Mutating a nanobody against a BlaI/MecI/CopY family regulator

A glutamate on one strand of the target is a meeting point for the starting nanobody, which approaches it with both its CDR1 and CDR3 loops. The target is a bacterial transcriptional regulator of the BlaI/MecI/CopY family, and the binder is a single antibody domain of 112 residues. Every structure here is computed, and every effect on binding is a prediction from the modelled interface, not a measurement.

Target sequence: MNTKSSTHPELTETELEVMKTLWSQGESSAREAHERLAHRLGWAYTTSRTTLDRMVDKGLVERRSSHGLYLYDAAVSRPVGLAGLVQRLAGRVLEVEASRVVSLFTEGLELSAEEVAELEALIEESEP

Starting nanobody: EVQLVESGGGLVQAGGSLRLSCVASGILIRLYRMAWYRQPPGNERDWVATIGLNSKTYADSVKGRFTVSRDNAKNTLYLQMNSLEPEDTATYYCWDAANKIWGQGTLVTVSS

In silico complex, binder last:
Amino acid sequence: MNTKSSTHPELTETELEVMKTLWSQGESSAREAHERLAHRLGWAYTTSRTTLDRMVDKGLVERRSSHGLYLYDAAVSRPVGLAGLVQRLAGRVLEVEASRVVSLFTEGLELSAEEVAELEALIEESEP
Amino acid sequence: EVQLVESGGGLVQAGGSLRLSCVASGILIRLYRMAWYRQPPGNERDWVATIGLNSKTYADSVKGRFTVSRDNAKNTLYLQMNSLEPEDTATYYCWDAANKIWGQGTLVTVSS
Repeated sequence: MNTKSSTHPELTETELEVMKTLWSQGESSAREAHERLAHRLGWAYTTSRTTLDRMVDKGLVERRSSHGLYLYDAAVSRPVGLAGLVQRLAGRVLEVEASRVVSLFTEGLELSAEEVAELEALIEESEP
Repeated sequence: EVQLVESGGGLVQAGGSLRLSCVASGILIRLYRMAWYRQPPGNERDWVATIGLNSKTYADSVKGRFTVSRDNAKNTLYLQMNSLEPEDTATYYCWDAANKIWGQGTLVTVSS
């Protein structure tokens, strides 16, 4: 947790991969999410499930029960999930305006124009 | 600070309809997964409906009768409740899982 942007979570690299999976495929069982995560990261099933449950505790993912299964979904949108990463990179690594860093994320994550605008707004809200 | 404020509860006869509202401040609700829960008198809080980023889901007991929606311009989450039954009597809460915030609740009483 950083001192200026404590209201926006900063995703770790692995948390970002989990969020990208859920943002892309929607509400998923642990097995369904794992199939994508195993392909991308080489994780064992237990690692995928443990990480999902830890992210539920952090408020990044929500879990609910349905017919004897747990289902997981993103609790936050892409702009919310990315805001902290953008601010950290811009402020602490590159020392540039956060808006310039946003453009680097748009193509790689296929953000819509609305998502870009939302991300920029969240970044401006957090700046003193 | 994130706040959720429910309203629209009241007394209604069985078979009737009621729309609950949950006004949010401190967040834009379109950016978060939001849910409705209810707590019948003397009982635990039960899940009712979720409006996700791309989906809506409902508890079996309310499916077909209740509809969750949001109005982004008003930053408000709604629960439309139709064909109400006495078993729907409860305090209804909206829930923001990401920030782990509950509203204060609004009481719905369905008379027979």

Numbering runs sequentially along each chain and follows no antibody scheme. The glutamate is target E62. Binder R33 forms salt bridges with it and with target E27 and D73, while binder W95 hydrogen bonds to it. Elsewhere, binder L31 lies against target S77, V80, E118 and L122. Each round mutates the best design so far, called the parent sequence, and is judged against it.

In round 1, A97Y and A98E leave the nanobody a much weaker predicted binder. In the parent, these CDR3 alanines rest on target E62 and A75, respectively. The variant cannot be placed reliably on the target, so its contacts are unknown. A bulky ring and a new negative charge may both fit poorly beside an acidic strand, but their effects cannot be separated.

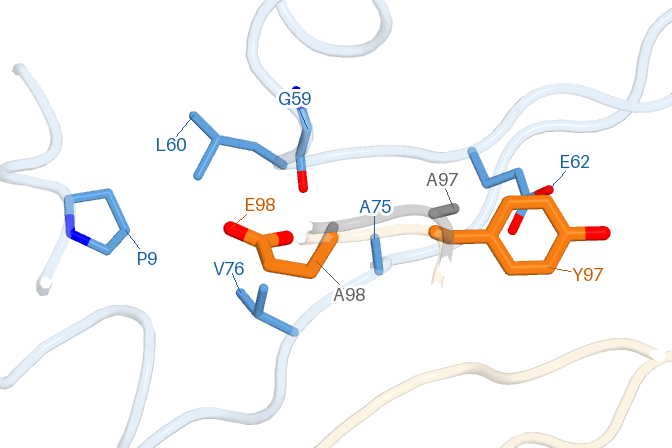
A97Y and A98E, overlaid on the parent's pose near target E62 and A75, with old side chains in gray, new ones in orange and target residues in blue. Here and below, any dashes link polar atoms that lie close in one sampled model; some don't hold up in repeat predictions, and the text doesn't count them.

In round 2, R33G, T57V and A97V push predicted binding sharply downward. No dependable model of the complex emerges. Glycine removes the CDR1 side chain that covers target E62, D73 and A75, and it makes the backbone more flexible. That is a plausible cause, although the valines also alter contact sites: binder T57 in CDR2 lies against target R64, and binder A97 against E62.

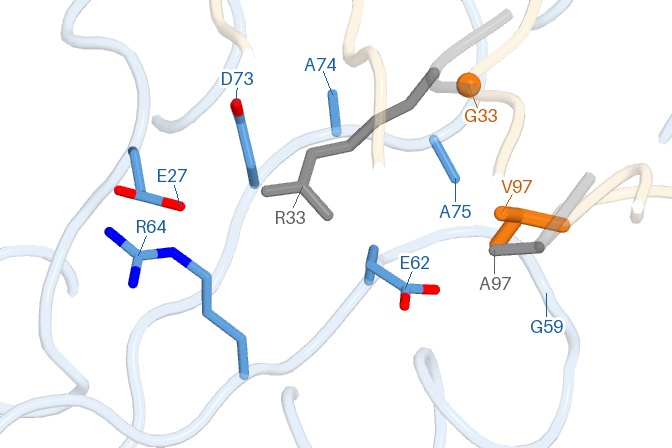
R33G and A97V with target E27, E62, R64, D73 and A75.

Round 3 gives a variant carrying T57E and K100S, which is predicted to fall far short of the parent. Glutamate at binder position 57 might be expected to pair with target R64, but the binding mode is too uncertain to show any such pair. Binder K100, in CDR3, hydrogen bonds to the backbone of target V56, and serine is probably too short to do the same.

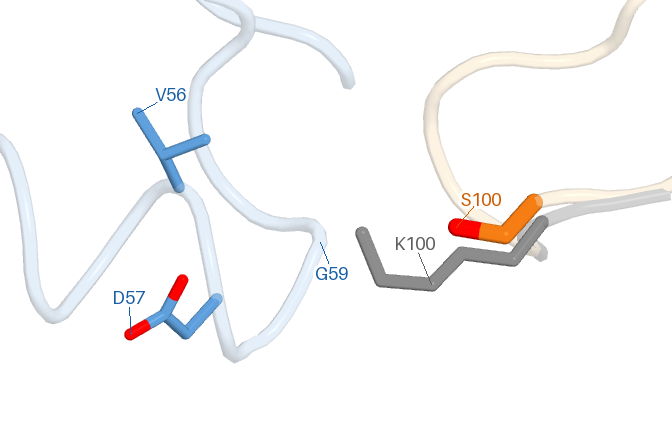
K100S, overlaid on the parent's pose, with target V56, D57 and G59.

In round 4, computed affinity after R33G, L53R and A98T stands far below that of the parent. The model again settles on no convincing arrangement. Besides losing the side chain at position 33, the binder puts a charge where L53 of CDR2 meets target S77, and a branched residue where A98 meets target A75. R33G is shared with round 2, which makes it a suspect without proving it responsible.

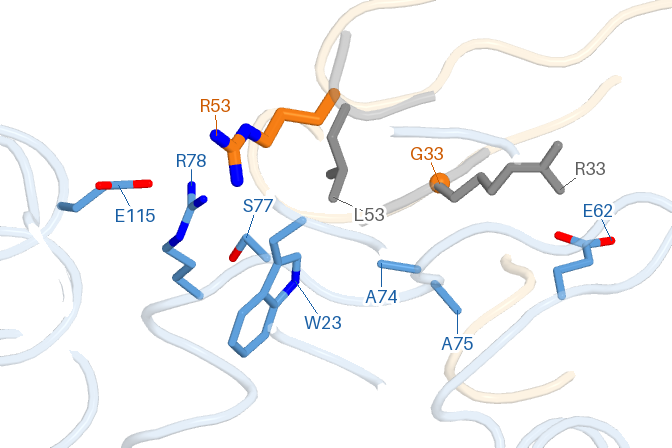
R33G and L53R, overlaid on the parent's pose, with target W23, E62, A74, A75 and S77.

Round 5 evaluates R33H with K100R, and the computed call is neutral. Binder H33 gives up the salt bridges to target E27, E62 and D73, but still packs against E62, D73 and A75 and keeps the backbone hydrogen bond to A75. It also removes a positive charge from beside target R64. Binder R100 preserves the bond to the V56 backbone, and binder L53 gains a contact with target A74. The inference is that covering this surface matters more at position 33 than pairing with its charges. With no clear gain, the parent sequence is kept.

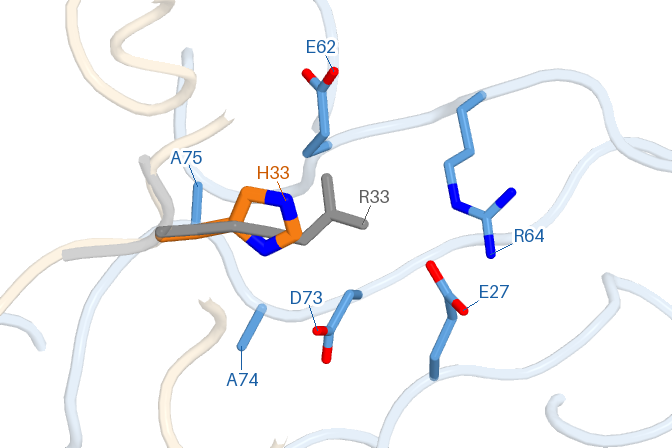
R33H with target E27, E62, R64, D73 and A75.

In round 6, L31Y and A98S leave the binder far weaker by prediction. In the parent, binder L31 hydrogen bonds to target S77 through its backbone and lays its side chain against the helical residues V80, E118 and L122. Tyrosine is longer and more rigid, and may not fit there without displacing the backbone. This remains conjecture, since the variant has no trustworthy docked structure and also adds a hydroxyl beside target A75.

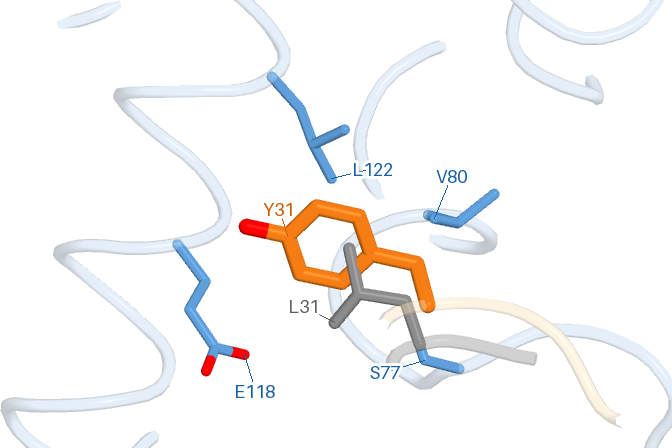
L31Y with target S77, V80, E118 and L122.

In round 7, L31Y, L53I and A98S together drive expected binding steeply down. This is the previous variant with an isoleucine added at the CDR2 position facing target S77. Its placement is still unresolved, so the addition offers no rescue, and little can be learned about isoleucine itself.

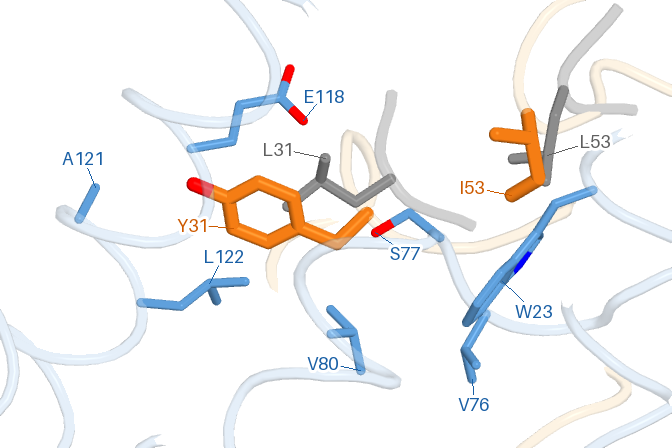
L31Y and L53I with target W23, V76, S77, V80, E118 and L122.

The round 8 variant, carrying T57I and W95Y, is predicted to underperform the parent by a wide margin. Isoleucine removes a hydroxyl beside target R64, and tyrosine replaces the indole that hydrogen bonds to target E62. Tyrosine can also donate a hydrogen bond, but from a different position, so it need not substitute for tryptophan. No reliable complex is available to tell which change matters.

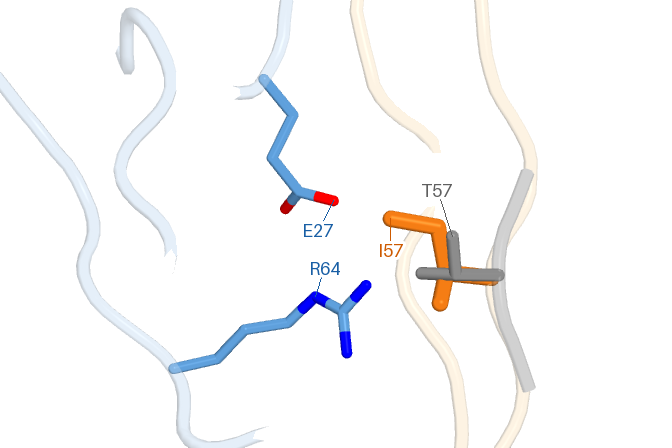
T57I with target E27 and R64.

In round 9, predicted affinity after L28G, Y32R and A98F lies well below the parent's. In CDR1, binder L28 only grazes target E118, whereas binder Y32 rests on target V76 and V80. Arginine would bring a charge to those nonpolar valines, and phenylalanine at position 98 would need much more room against target A75. Either could explain why the model finds no firm placement.

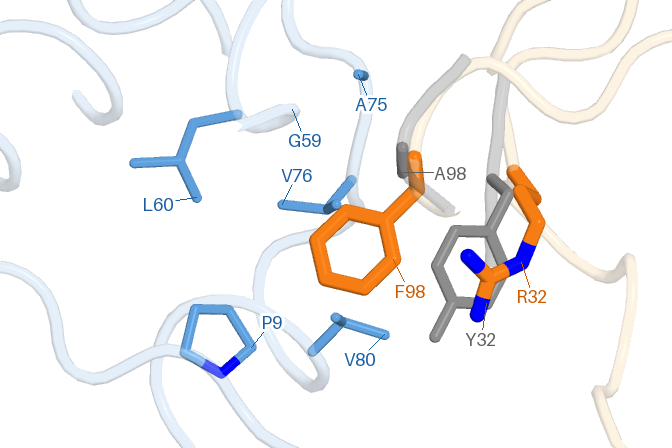
Y32R and A98F, overlaid on the parent's pose, with target A75, V76 and V80.

Round 10 evaluates L53F, N54H and S55G, and the computed call is strongly favorable. Where binder L53 packed only against target S77, F53 spreads along the loop formed by A74, A75, V76 and S77. Binder N54 had no lasting contact, but H54 packs against target W23 and G26 and hydrogen bonds to the backbone of W23 and S24. Histidine suits such a helix end because it offers both a flat face and polar nitrogens. Binder G55 loses serine's faint contact with target D73, though it may help CDR2 turn. All three mutations enter the parent sequence.

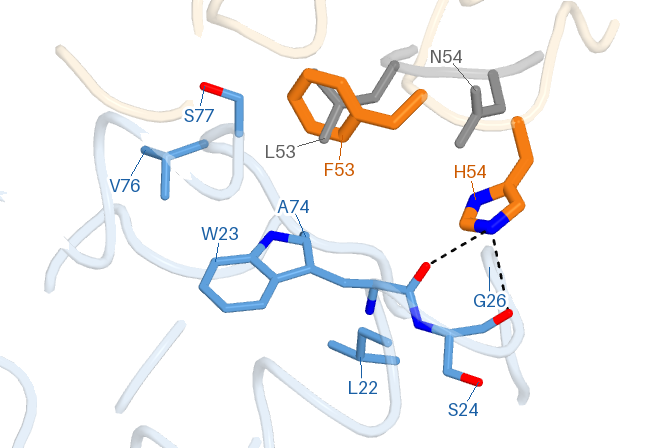
L53F and N54H with target W23, S24, G26, A74, V76 and S77.

In round 11, Y32V and A98L leave a binder predicted to be much weaker than this new parent. Even with the remodelled CDR2, its position on the target is uncertain. Valine stays nonpolar but may be too short to cover target V76 and V80, and leucine may crowd target A75. Every replacement of binder A98 so far accompanies a large predicted loss, though always alongside another mutation.

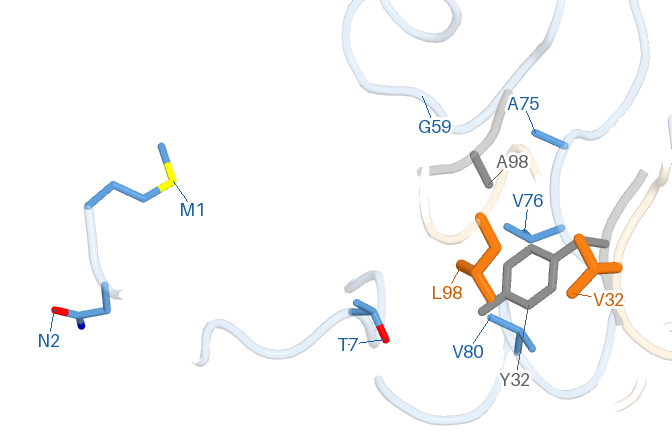
Y32V and A98L with target A75, V76 and V80.

In round 12, R30Q and Y32W move modelled binding downward, plainly but less severely. Binder W32 still packs on target V76 and V80, so an aromatic replacement can keep that contact. Binder R30 forms a salt bridge with target E118, which the neutral Q30 hardly reaches. The lost charge pair is the most visible explanation, although the larger ring could carry a cost too.

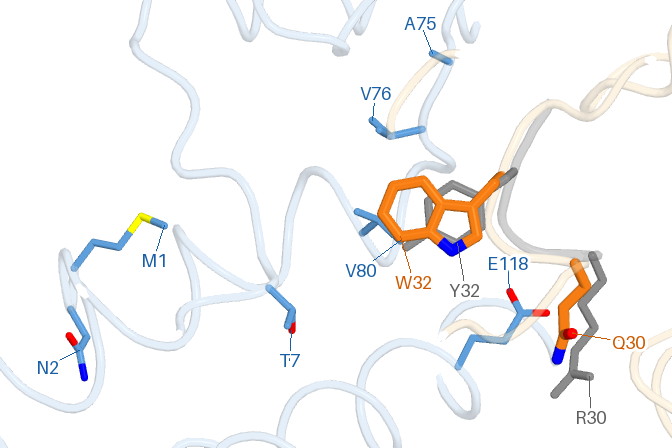
R30Q and Y32W with target V76, V80 and E118.

Round 13 produces a binder with G26V and N99G, which is expected to match the parent. Binder G26 brushes target M1 and N2, and V26 brushes only N2. Binder position 99 has no persistent target contact as either asparagine or glycine. These positions appear peripheral, and the parent sequence stays unchanged.

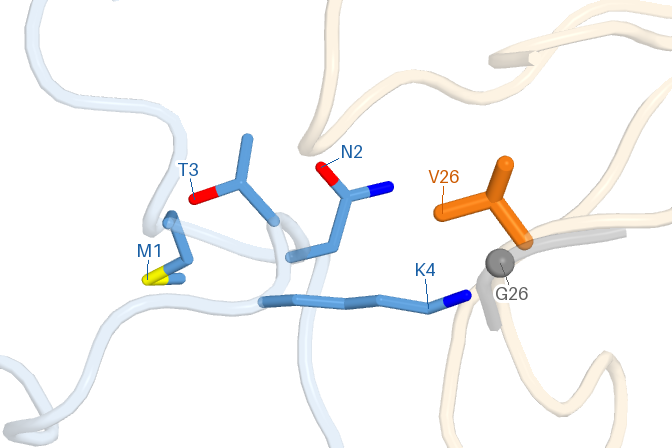
Binder mutation G26V with target M1, N2, T3 and K4.

In round 14, computed affinity after L28F and K100E stands far beneath the parent's. In this parent, binder K100 bonds to the backbone of target V56 and packs against D57. Glutamate cannot donate that hydrogen bond and would be repelled by D57, and it pairs instead with target K4. Binder position 28 trades packing on target M1 for a glancing contact with E125. The new salt bridge evidently does not make up for what is lost.

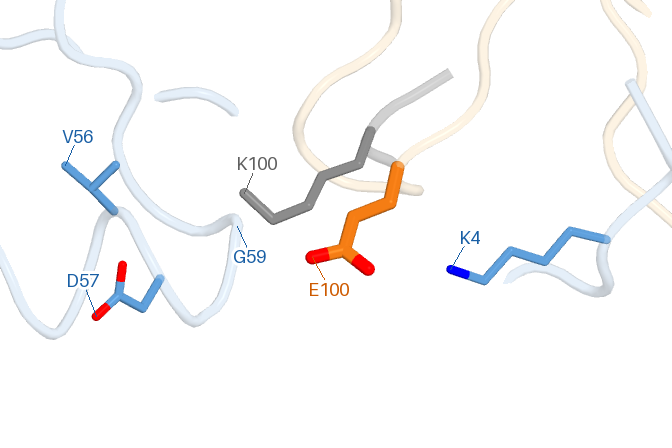
K100E with target K4, V56, D57 and G59.

Round 15 evaluates L28I with K100V, and the prediction is strongly unfavorable. Neither new residue holds a contact with the target, so the interactions with M1, V56 and D57 all disappear. Binder R33 also loses its packing against target E62. Among the variants at position 100, only the one with arginine is seen to keep the V56 bond and hold level, which suggests a need for a long, positively charged donor.

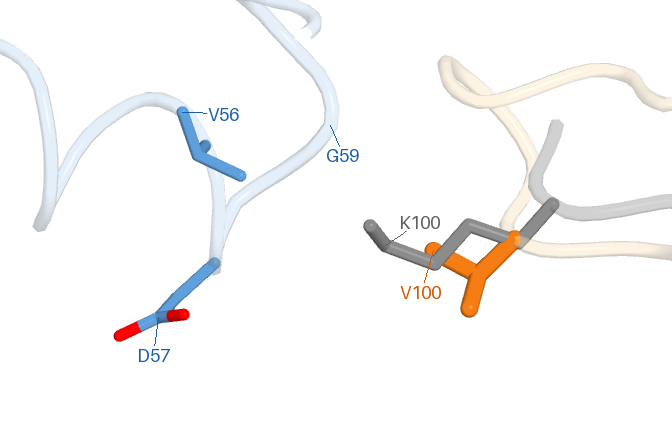
K100V with target V56, D57 and G59.

In round 16, F53L and H54N leave the nanobody a far poorer predicted binder. These mutations restore two starting residues while retaining binder G55. Binder L53 still meets target A74, V76 and S77 but loses A75. Binder N54 merely skims target L22, W23, G26 and D73, without the histidine's backbone hydrogen bonds. The glycine alone therefore does not account for round 10. The two rings matter as a pair, though their individual shares are unknown.

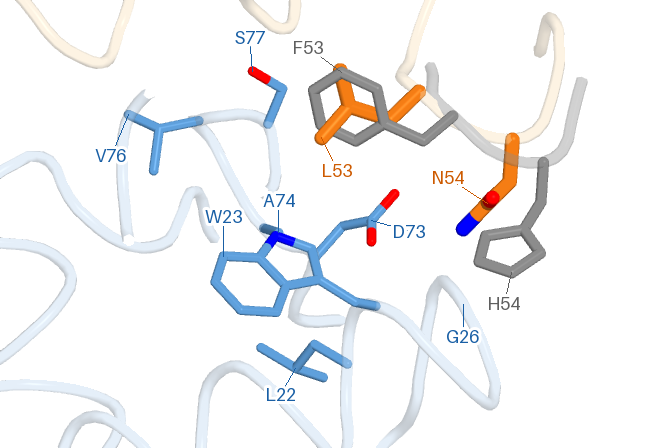
F53L and H54N with target L22, W23, G26, D73, A74, V76 and S77.

In round 17, L28I and R33Y push predicted binding clearly upward. Like histidine before it, binder Y33 forgoes the salt bridges but keeps the packing on target E62, D73 and A75 and the backbone bond to A75. A broad, neutral ring may cover this surface well while avoiding repulsion from target R64. Binder I28 leaves target M1 and only just reaches E118, making tyrosine the likelier contributor, although it is not tested alone. Both mutations are carried forward.

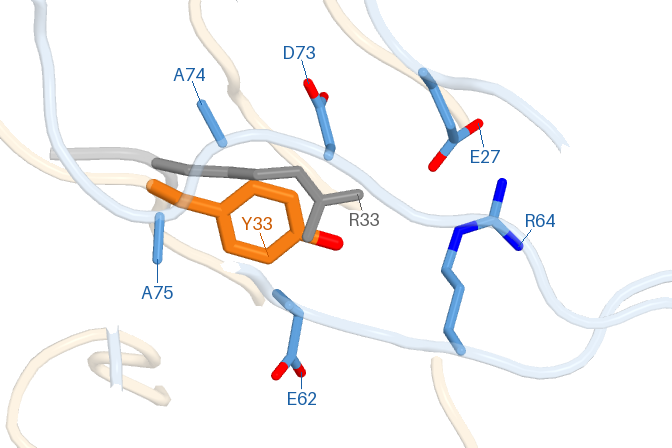
R33Y with target E27, E62, R64, D73 and A75.

The best design overall thus carries L28I, R33Y, L53F, N54H and S55G. It is predicted to bind far better than the starting nanobody, and its interface is modelled with confidence.

Final nanobody: EVQLVESGGGLVQAGGSLRLSCVASGIIIRLYYMAWYRQPPGNERDWVATIGFHGKTYADSVKGRFTVSRDNAKNTLYLQMNSLEPEDTATYYCWDAANKIWGQGTLVTVSS

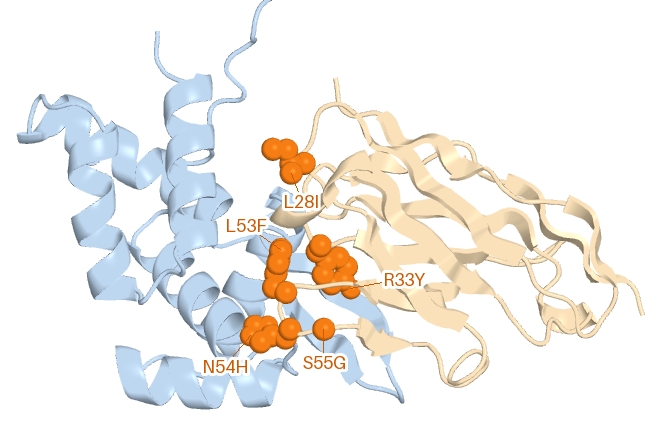
The whole final complex, with the target in pale blue, the binder in pale orange and the side chains that differ from the start as orange spheres.

For this target, the predictions favor rings laid along the strand and loop from D73 to S77 and against the helix end at W23. Binder Y33 covers target E62, D73 and A75, binder F53 covers A74 to S77, and binder H54 packs on W23 and bonds to its backbone. They also favor keeping leucine at binder position 31, against target S77, V80, E118 and L122, and an aromatic residue at 32, over V76 and V80.

Positive charge appears most useful at binder R30, which pairs with target E114 and E118 in the final model, and at position 100, where lysine or arginine reaches the V56 backbone. Binder W95 and the small A97 and A98 are best retained against target E62 and A75, while framework W47 and D60 add contacts with target R64 and H67. The predictions disfavor glycine at 33, tyrosine at 31, larger residues at 97 and 98, replacing T57, and short or acidic residues at 100, with the caution that each of these is tested only in combination with other mutations.